# Editing a nanobody against a Streptomyces HPt domain protein

The target was an HPt domain-containing protein from Streptomyces. Its binding site was almost entirely helical, with leucines and phenylalanines lying among polar and charged side chains.

Target sequence: MPTTPVLNPQVVQELVDSLEAPFVIELVNTFLEDSPQLVDQIHQGIQDNETEQVHRAAHTLKSLSKTFGLEQLGPLCQELEKLSAHGELSEGTTSAAKDTETAYRHARQAMADLRQELAPVTAHSSRPRES

Starting binder, a 114-residue nanobody: QVQLVESGGGLVQAEGSLRLSCLVSGDLGYLYIMGWYRQAPGKQREFVARIGPRGITEYADSVRGRFTISKDNSKKTLYLQMGSLQPEDTAVYYCRLVGDRDYWGQGTQVTVSS

In silico complex, binder last:
């Protein structure tokens, strides 16, 4: 069984060290807001035999995966990118997209958890009053 | 591969202004943070300013109110408008992009004379 994490804690730590929590939260929010449409575009592209649409969406989701260290999702996006770079979409592409969606759901949960871990106030309270 | 090339540095009198540019080339990926850092002789590199994918900015306290970071996505260029320059702003200024990898430019020298 592979021991590859859903979210690489070393990549996350490097982001936090470099950018501080508020900017990492901005990156995470952007992922959570923008990534569902990439998954939708992959499925729609396969349904409609739109090879370039699948390729662009897979490429973008791969780039997002590398930014955060989403190490289960990233390789699957790379495989979709390859399968959609040349020729027609196949049943192999549909199978890869299904695997990608499963990994994406795990990635999404890990990113939501990361956002909660980075929040400036613990998960139980509102923002403290500022002086 | 992503490459960052700074320009716009030079010698300027105290209280003067400069605008630094950082031209970005290559495949940037979808999501990235850009920023400026600086290193004075004998000191550690320090954060100056950063700008997020949705345009939120952050500045070091020492430059807040005097420097403005901005970007032009169509030209793939990051800017640092530096005003009210002081001798302590003298440093090599580096462009940085944090995306799928961490990229640094080679730097541009800014020298502020009194």
């Amino acid at each position: 069984m592979p021991t590859t994490p859903v979210l690489n804690p070393q990549v996350v730590q490097e982001l936090v060290d470099s950018l501080e929590a508020p900017f990492v939260i901005e990156l995470v929010n952007t992922f959570l807001e923008d990534s569902p449409q990439l998954v939708d575009q992959i499925h729609q592209g396969i349904q409609d035999n739109e090879t370039e649409q699948v390729h662009r969406a897979a490429h973008t989701l791969k780039s997002l995966s590398k930014t955060f260290g989403l190490e289960q999702l990233g390789p699957l996006c790379q495989e979709l990118e390859k399968l959609s770079a040349h020729g027609e979409l196949s049943e192999g592409t549909t199978s890869a997209a299904k695997d990608t969606e499963t990994a994406y759901r795990h990635a999404r949960q890990a990113m939501a958890d990361l956002r909660q871990e980075l929040a400036p106030v613990t998960a139980h309270s509102s923002r403290p009053r500022e002086s | 591969q992503v490459q960052l090339v700074e320009s716009g540095g030079g010698l300027v009198q105290a209280e003067g202004s400069l605008r630094l540019s950082c031209l970005v080339s290559g495949d940037l990926g979808y999501l990235y943070i850009m920023g400026w850092y600086r290193q004075a002789p004998g000191k550690q590199r320090e954060f100056v300013a950063r700008i997020g994918p949705r345009g939120i900015t952050e500045y070091a306290d020492s430059v807040r109110g005097r420097f403005t970071i901005s970007k032009d996505n169509s030209k793939k260029t990051l800017y640092l408008q530096m005003g009210s320059l002081q001798p302590e702003d003298t440093a090599v200024y580096y462009c940085r992009l944090v995306g799928d990898r961490d990229y640094w430019g080679q730097g541009t020298q800014v020298t502020v004379s009194s």

The structures and binding effects described here all came from prediction, not measurement. Residues are numbered sequentially along each chain, without an antibody numbering scheme.

At the start, the nanobody's first binding loop, CDR1, laid Tyr30, Leu31 and Ile33 against the target's helices. CDR2 contributed packing and polar contacts, while CDR3 reached target Ser18 and Leu19. Each new design was built on the best design so far, and its edits were carried forward only where noted.

1. The binder bearing glycine 99 to asparagine was predicted to underperform the starting design. Both residues only grazed target Thr67 from CDR3, so the added amide gained nothing. Elsewhere, binder Arg50 stopped packing against target Leu19, which may have been the real cost.

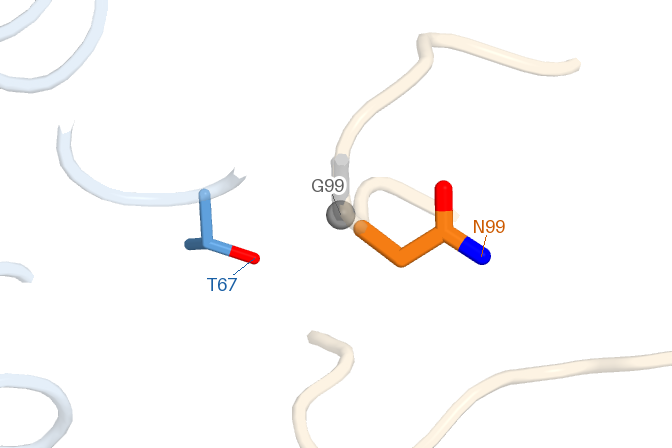
Glycine 99 to asparagine beside target Thr67, with the old residue in gray, the new one in orange and the target's in blue. Throughout, dashed lines are the polar contacts of just the one model drawn; only those that persist from model to model count as bonds in the text.

2. Changing arginine 50 to glutamate and glycine 52 to methionine sharply reduced predicted affinity. In CDR2, Arg50 had hydrogen-bonded to the backbone of target Ser18 and lain against Leu19 and Phe23, while binder Gly52 skimmed target Phe23 and Glu26. The variant could not be placed reliably. Charge reversal, added bulk or both could have been responsible.

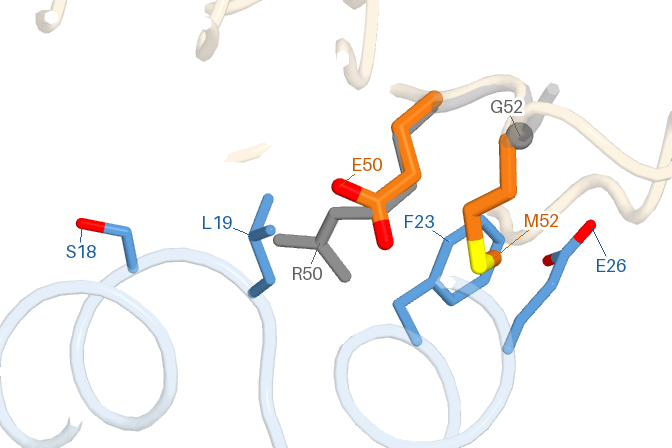
Arginine 50 to glutamate and glycine 52 to methionine, overlaid on the earlier pose with target Ser18, Leu19, Phe23 and Glu26.

3. With arginine 96 changed to glycine, modelled binding was worse. This CDR3 arginine had hydrogen-bonded to target Ser18. Glycine had no side chain to span the gap, which probably explains the decline.

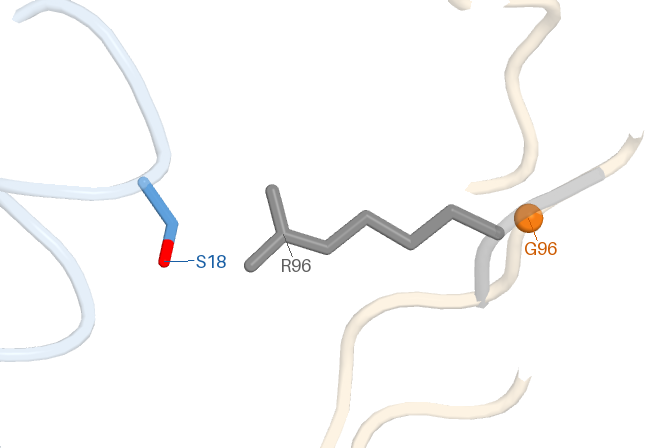
Arginine 96 to glycine near target Ser18.

4. The binder bearing aspartate 100 to alanine was predicted to perform like the best design so far. Where the CDR3 aspartate had brushed target Lys66 and Thr67, alanine rested against the lysine and made a backbone hydrogen bond to the threonine. Binder Leu31 also gained a backbone bond to that threonine, yet these additions brought no clear benefit.

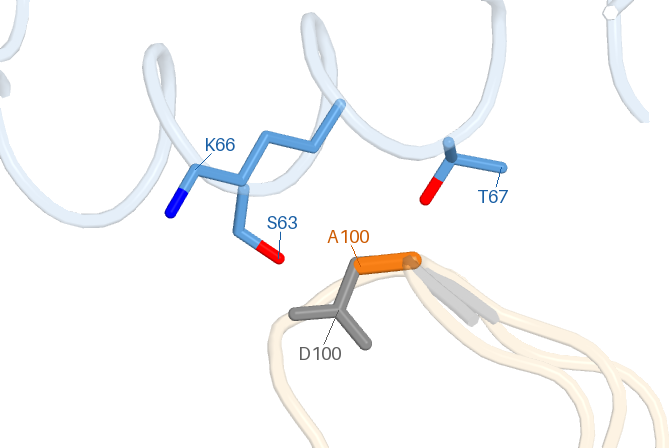
Aspartate 100 to alanine with target Ser63, Lys66 and Thr67.

5. Changing isoleucine 33 to valine and arginine 54 to leucine enhanced predicted affinity. The smaller valine preserved the packing against target Leu19, Phe23 and Leu27. In CDR2, Leu54 gave up arginine's hydrogen bond to target Thr30 and its salt bridges to Glu33 and Asp34, but kept a backbone bond to target Glu26 and now packed against it. Exposed salt bridges often contribute little because water competes for the charges, although neither edit could be credited alone. Both were carried forward.

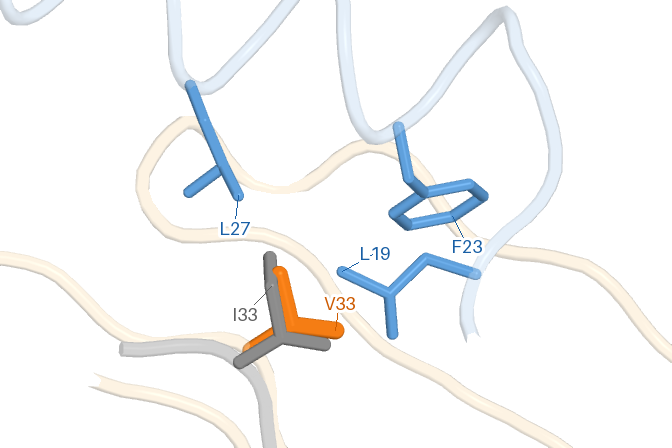
Isoleucine 33 to valine among target Leu19, Phe23 and Leu27.

6. With glycine 52 changed to histidine, computed binding was far worse. Glycine had sat lightly against target Phe23 and Glu26, and the variant had no dependable binding pose. There was probably no room for a ring so close to the helix.

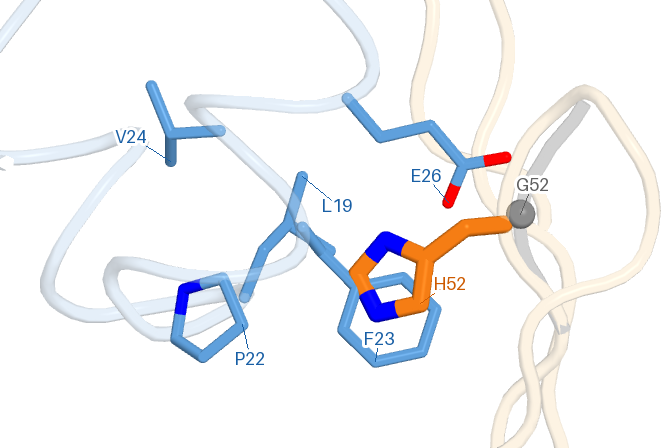
Glycine 52 to histidine, overlaid on the earlier pose near target Pro22, Phe23 and Glu26.

7. The binder bearing aspartate 27 to glutamine and glycine 29 to threonine was predicted to underperform the best design so far. In CDR1, Gln27 lost aspartate's hydrogen bond to target His59, and Thr29 only grazed target Ser63 and Lys66. Neighboring binder Tyr30 lost its bonds to target Asp34 and Ser63 and its packing against Thr60, suggesting a wider disturbance of the loop.

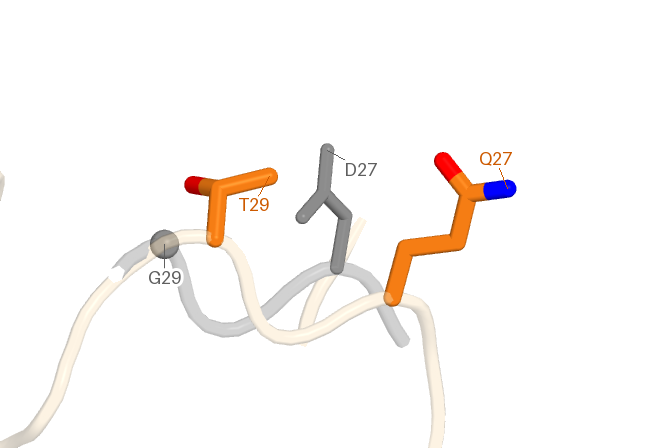
Aspartate 27 to glutamine and glycine 29 to threonine, with the old binder overlaid on the new pose.

8. Changing arginine 50 to phenylalanine and isoleucine 56 to leucine greatly reduced predicted affinity. Binder Arg50 had been bonding to the backbone of target Ser18 and Leu19, while Ile56, also in CDR2, lay against target Phe23 and Glu26. No reliable pose emerged. A phenyl ring cannot donate arginine's hydrogen bonds, but this design alone could not separate the two edits.

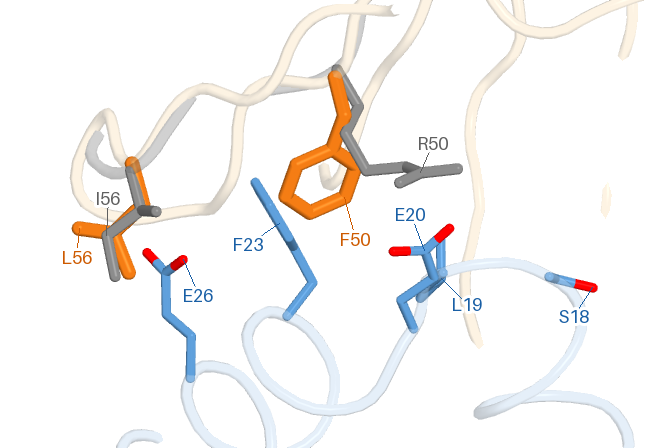
Arginine 50 to phenylalanine and isoleucine 56 to leucine, overlaid on the earlier pose near target Ser18, Leu19, Phe23 and Glu26.

9. With isoleucine 56 changed to leucine on its own, predicted binding was better. Leucine still met target Phe23 and Glu26, and it added packing against Pro22 and a backbone hydrogen bond to Glu26. Branching one carbon farther out apparently suited this helix, even though binder Tyr30 lost its bonds to target Asp34 and Ser63. The edit was kept, and it pointed to Phe50 as the problem in design 8.

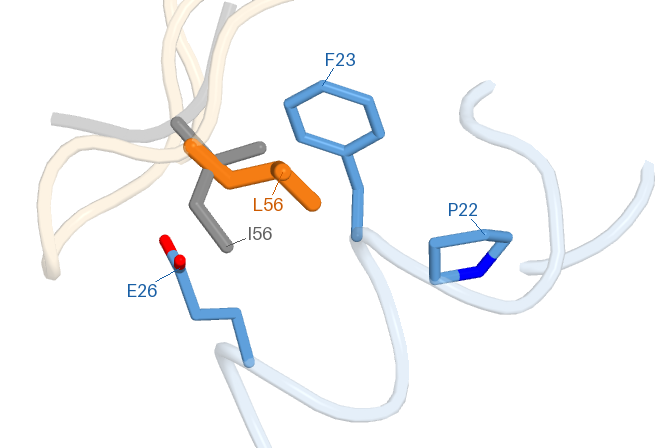
Isoleucine 56 to leucine beside target Pro22, Phe23 and Glu26.

10. The binder bearing isoleucine 51 to phenylalanine and glycine 55 to serine was predicted to fall far short of the best design so far. The old residues had only skimmed target Phe23 and Glu26, and the new ones made no lasting contact. Binder Arg50 gained a bond to target Leu19's backbone, but binder Asp27 and Leu56 lost theirs to target His59 and Glu26. Altered CDR2 shape may explain the size of the drop better than these contacts do.

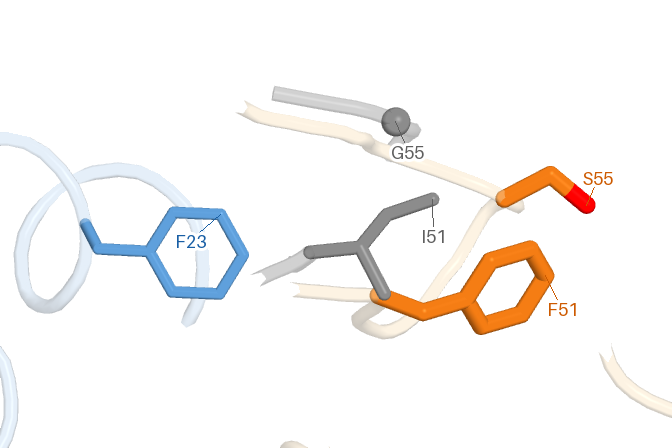
Isoleucine 51 to phenylalanine and glycine 55 to serine near target Phe23.

11. The tyrosine 30 to serine edit was roughly neutral for predicted affinity. The ring's packing against target Asp34, Thr60 and Leu64 gave way to a hydrogen bond to Asp34, and binder Leu31 gained contact with target Thr67. The gains seemingly offset the loss, and tyrosine stayed.

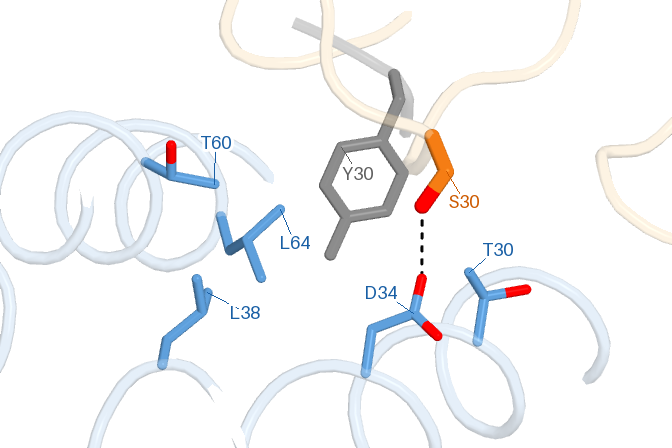
Tyrosine 30 to serine with target Asp34, Thr60 and Leu64.

12. With leucine 54 changed to tyrosine, modelled binding was worse. Tyrosine leaned on target Thr30, abandoning leucine's packing and backbone bond at Glu26. Binder Pro53 lost its packing there too, and binder Leu56 lost what it had gained in design 9. This loosening of CDR2 apparently outweighed binder Tyr30's restored hydrogen bonds.

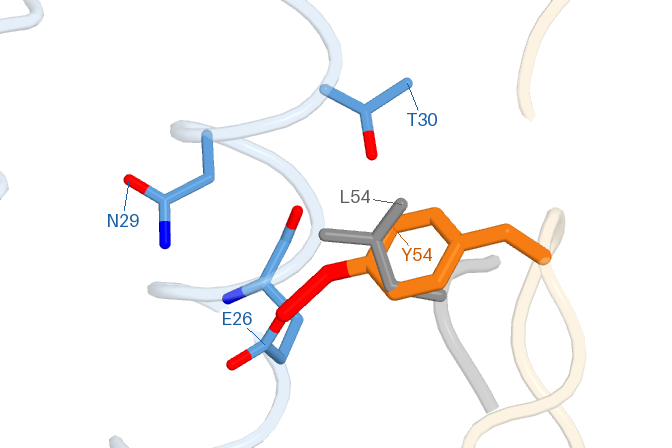
Leucine 54 to tyrosine beside target Glu26, Asn29 and Thr30.

13. The binder bearing leucine 31 to lysine and glycine 52 to alanine was predicted to trail the best design so far by a wide margin. Leu31 had nestled among target Leu27, Thr30, Leu64 and Phe68, whereas lysine met target Lys66 and Thr67. Ala52 made only glancing contact, the pose shifted, and binder Pro53 came off target Glu26 and Leu27. A charge probably suited the oily patch poorly, though alanine's methyl group may also have crowded CDR2.

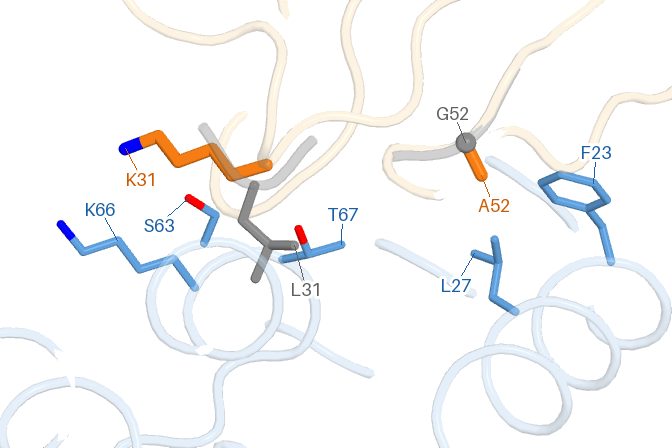
Leucine 31 to lysine and glycine 52 to alanine near target Phe23, Leu27, Lys66 and Thr67, with the old binder overlaid on the new pose.

14. Changing leucine 31 to proline and tyrosine 32 to lysine strongly reduced predicted affinity. Proline merely brushed target Ser63 and Thr67. Tyr32 had hardly met the target, while Lys32 bonded to target Lys66's backbone and rested on Thr67. The pose moved again, and the new contacts apparently could not replace leucine's hydrophobic packing.

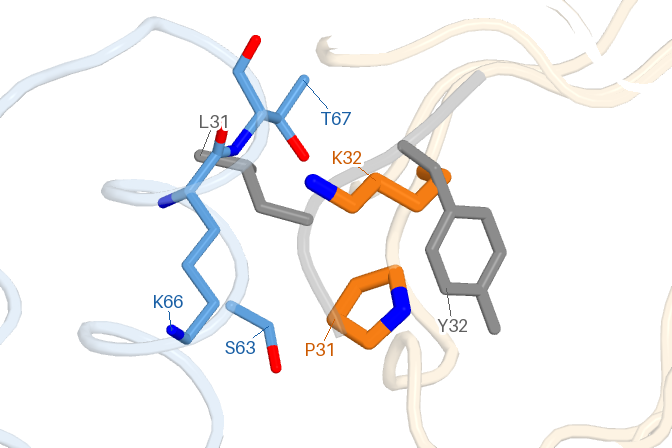
Leucine 31 to proline and tyrosine 32 to lysine near target Ser63, Lys66 and Thr67, with the old binder overlaid on the new pose.

15. With tyrosine 32 changed to isoleucine and proline 53 to aspartate, computed binding was far worse. Binder Tyr32 had grazed target Leu27, and binder Pro53 had pressed against target Glu26 and Leu27. The variant found no convincing pose. Aspartate may have repelled target Glu26, though losing the tyrosine could also have mattered.

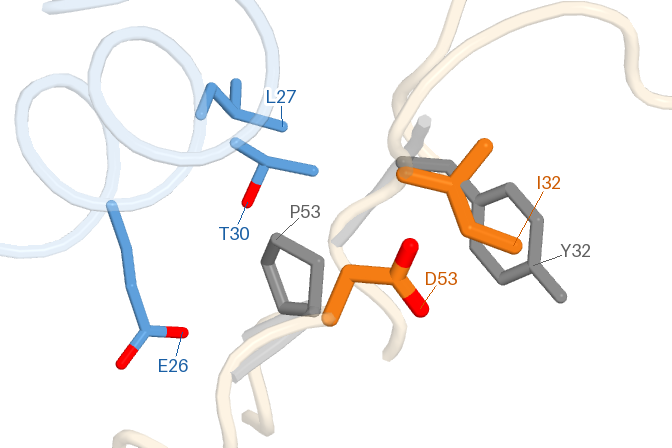
Tyrosine 32 to isoleucine and proline 53 to aspartate, overlaid on the earlier pose with target Glu26, Leu27 and Thr30.

16. The binder bearing glycine 29 to asparagine and arginine 101 to glycine was predicted to outperform the best design so far. Gly29 had made no lasting contact, but asparagine hydrogen-bonded to target Ser63 and packed against Leu64. Binder position 101 held no stable contact either way, although nearby Gly99 gained a backbone bond to target Thr67. Either edit could have helped, and both were kept.

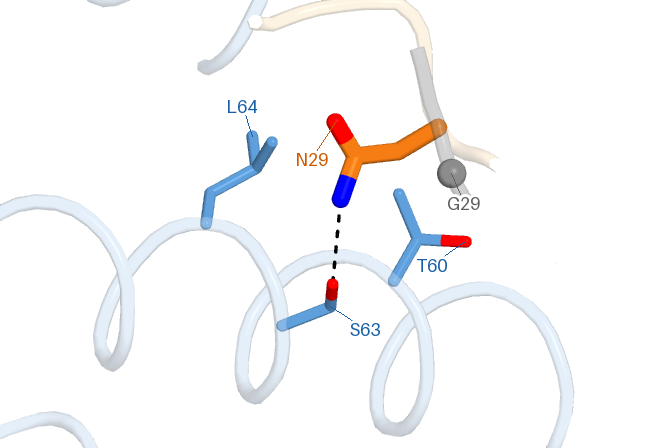
Glycine 29 to asparagine with target Thr60, Ser63 and Leu64.

Design 16 was the best overall, with far better predicted binding than the start and a confidently modelled interface. It carried glycine 29 to asparagine, isoleucine 33 to valine, arginine 54 to leucine, isoleucine 56 to leucine and arginine 101 to glycine.

Final sequence: QVQLVESGGGLVQAEGSLRLSCLVSGDLNYLYVMGWYRQAPGKQREFVARIGPLGLTEYADSVRGRFTISKDNSKKTLYLQMGSLQPEDTAVYYCRLVGDGDYWGQGTQVTVSS

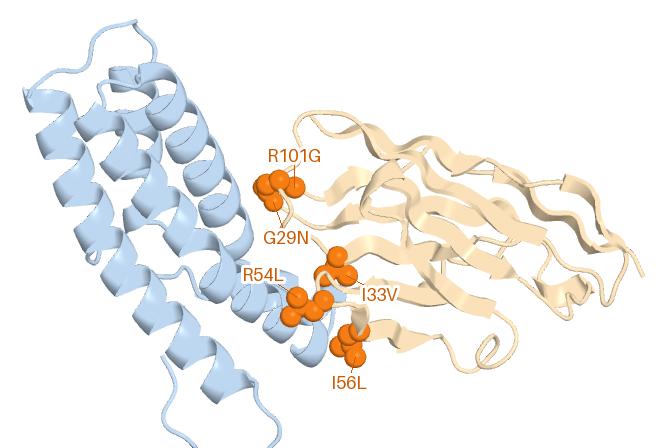
The final complex, with the target in pale blue, the binder in pale orange and the side chains that differ from the start as orange spheres.

For this target, the predictions favored a compact hydrophobic center: binder Leu31 against target Leu27, Leu64 and Phe68, binder Val33 against target Leu19 and Phe23, and binder Pro53, Leu54 and Leu56 around target Glu26. Around it, they favored hydrogen-bonding side chains, with binder Arg50 and Arg96 directed at target Ser18, binder Asp27 at target His59 and binder Asn29 at target Ser63. Binder positions 30 and 100 tolerated smaller residues, and the salt bridges from position 54 appeared dispensable.

The predictions argued against bulk at binder position 52, tyrosine at 54, asparagine at 99 and removing the Arg96 side chain. With less certainty, because the edits came in pairs, they also argued against replacing binder Leu31 or Arg50, putting an acid at 53, or enlarging 51 and 55 together.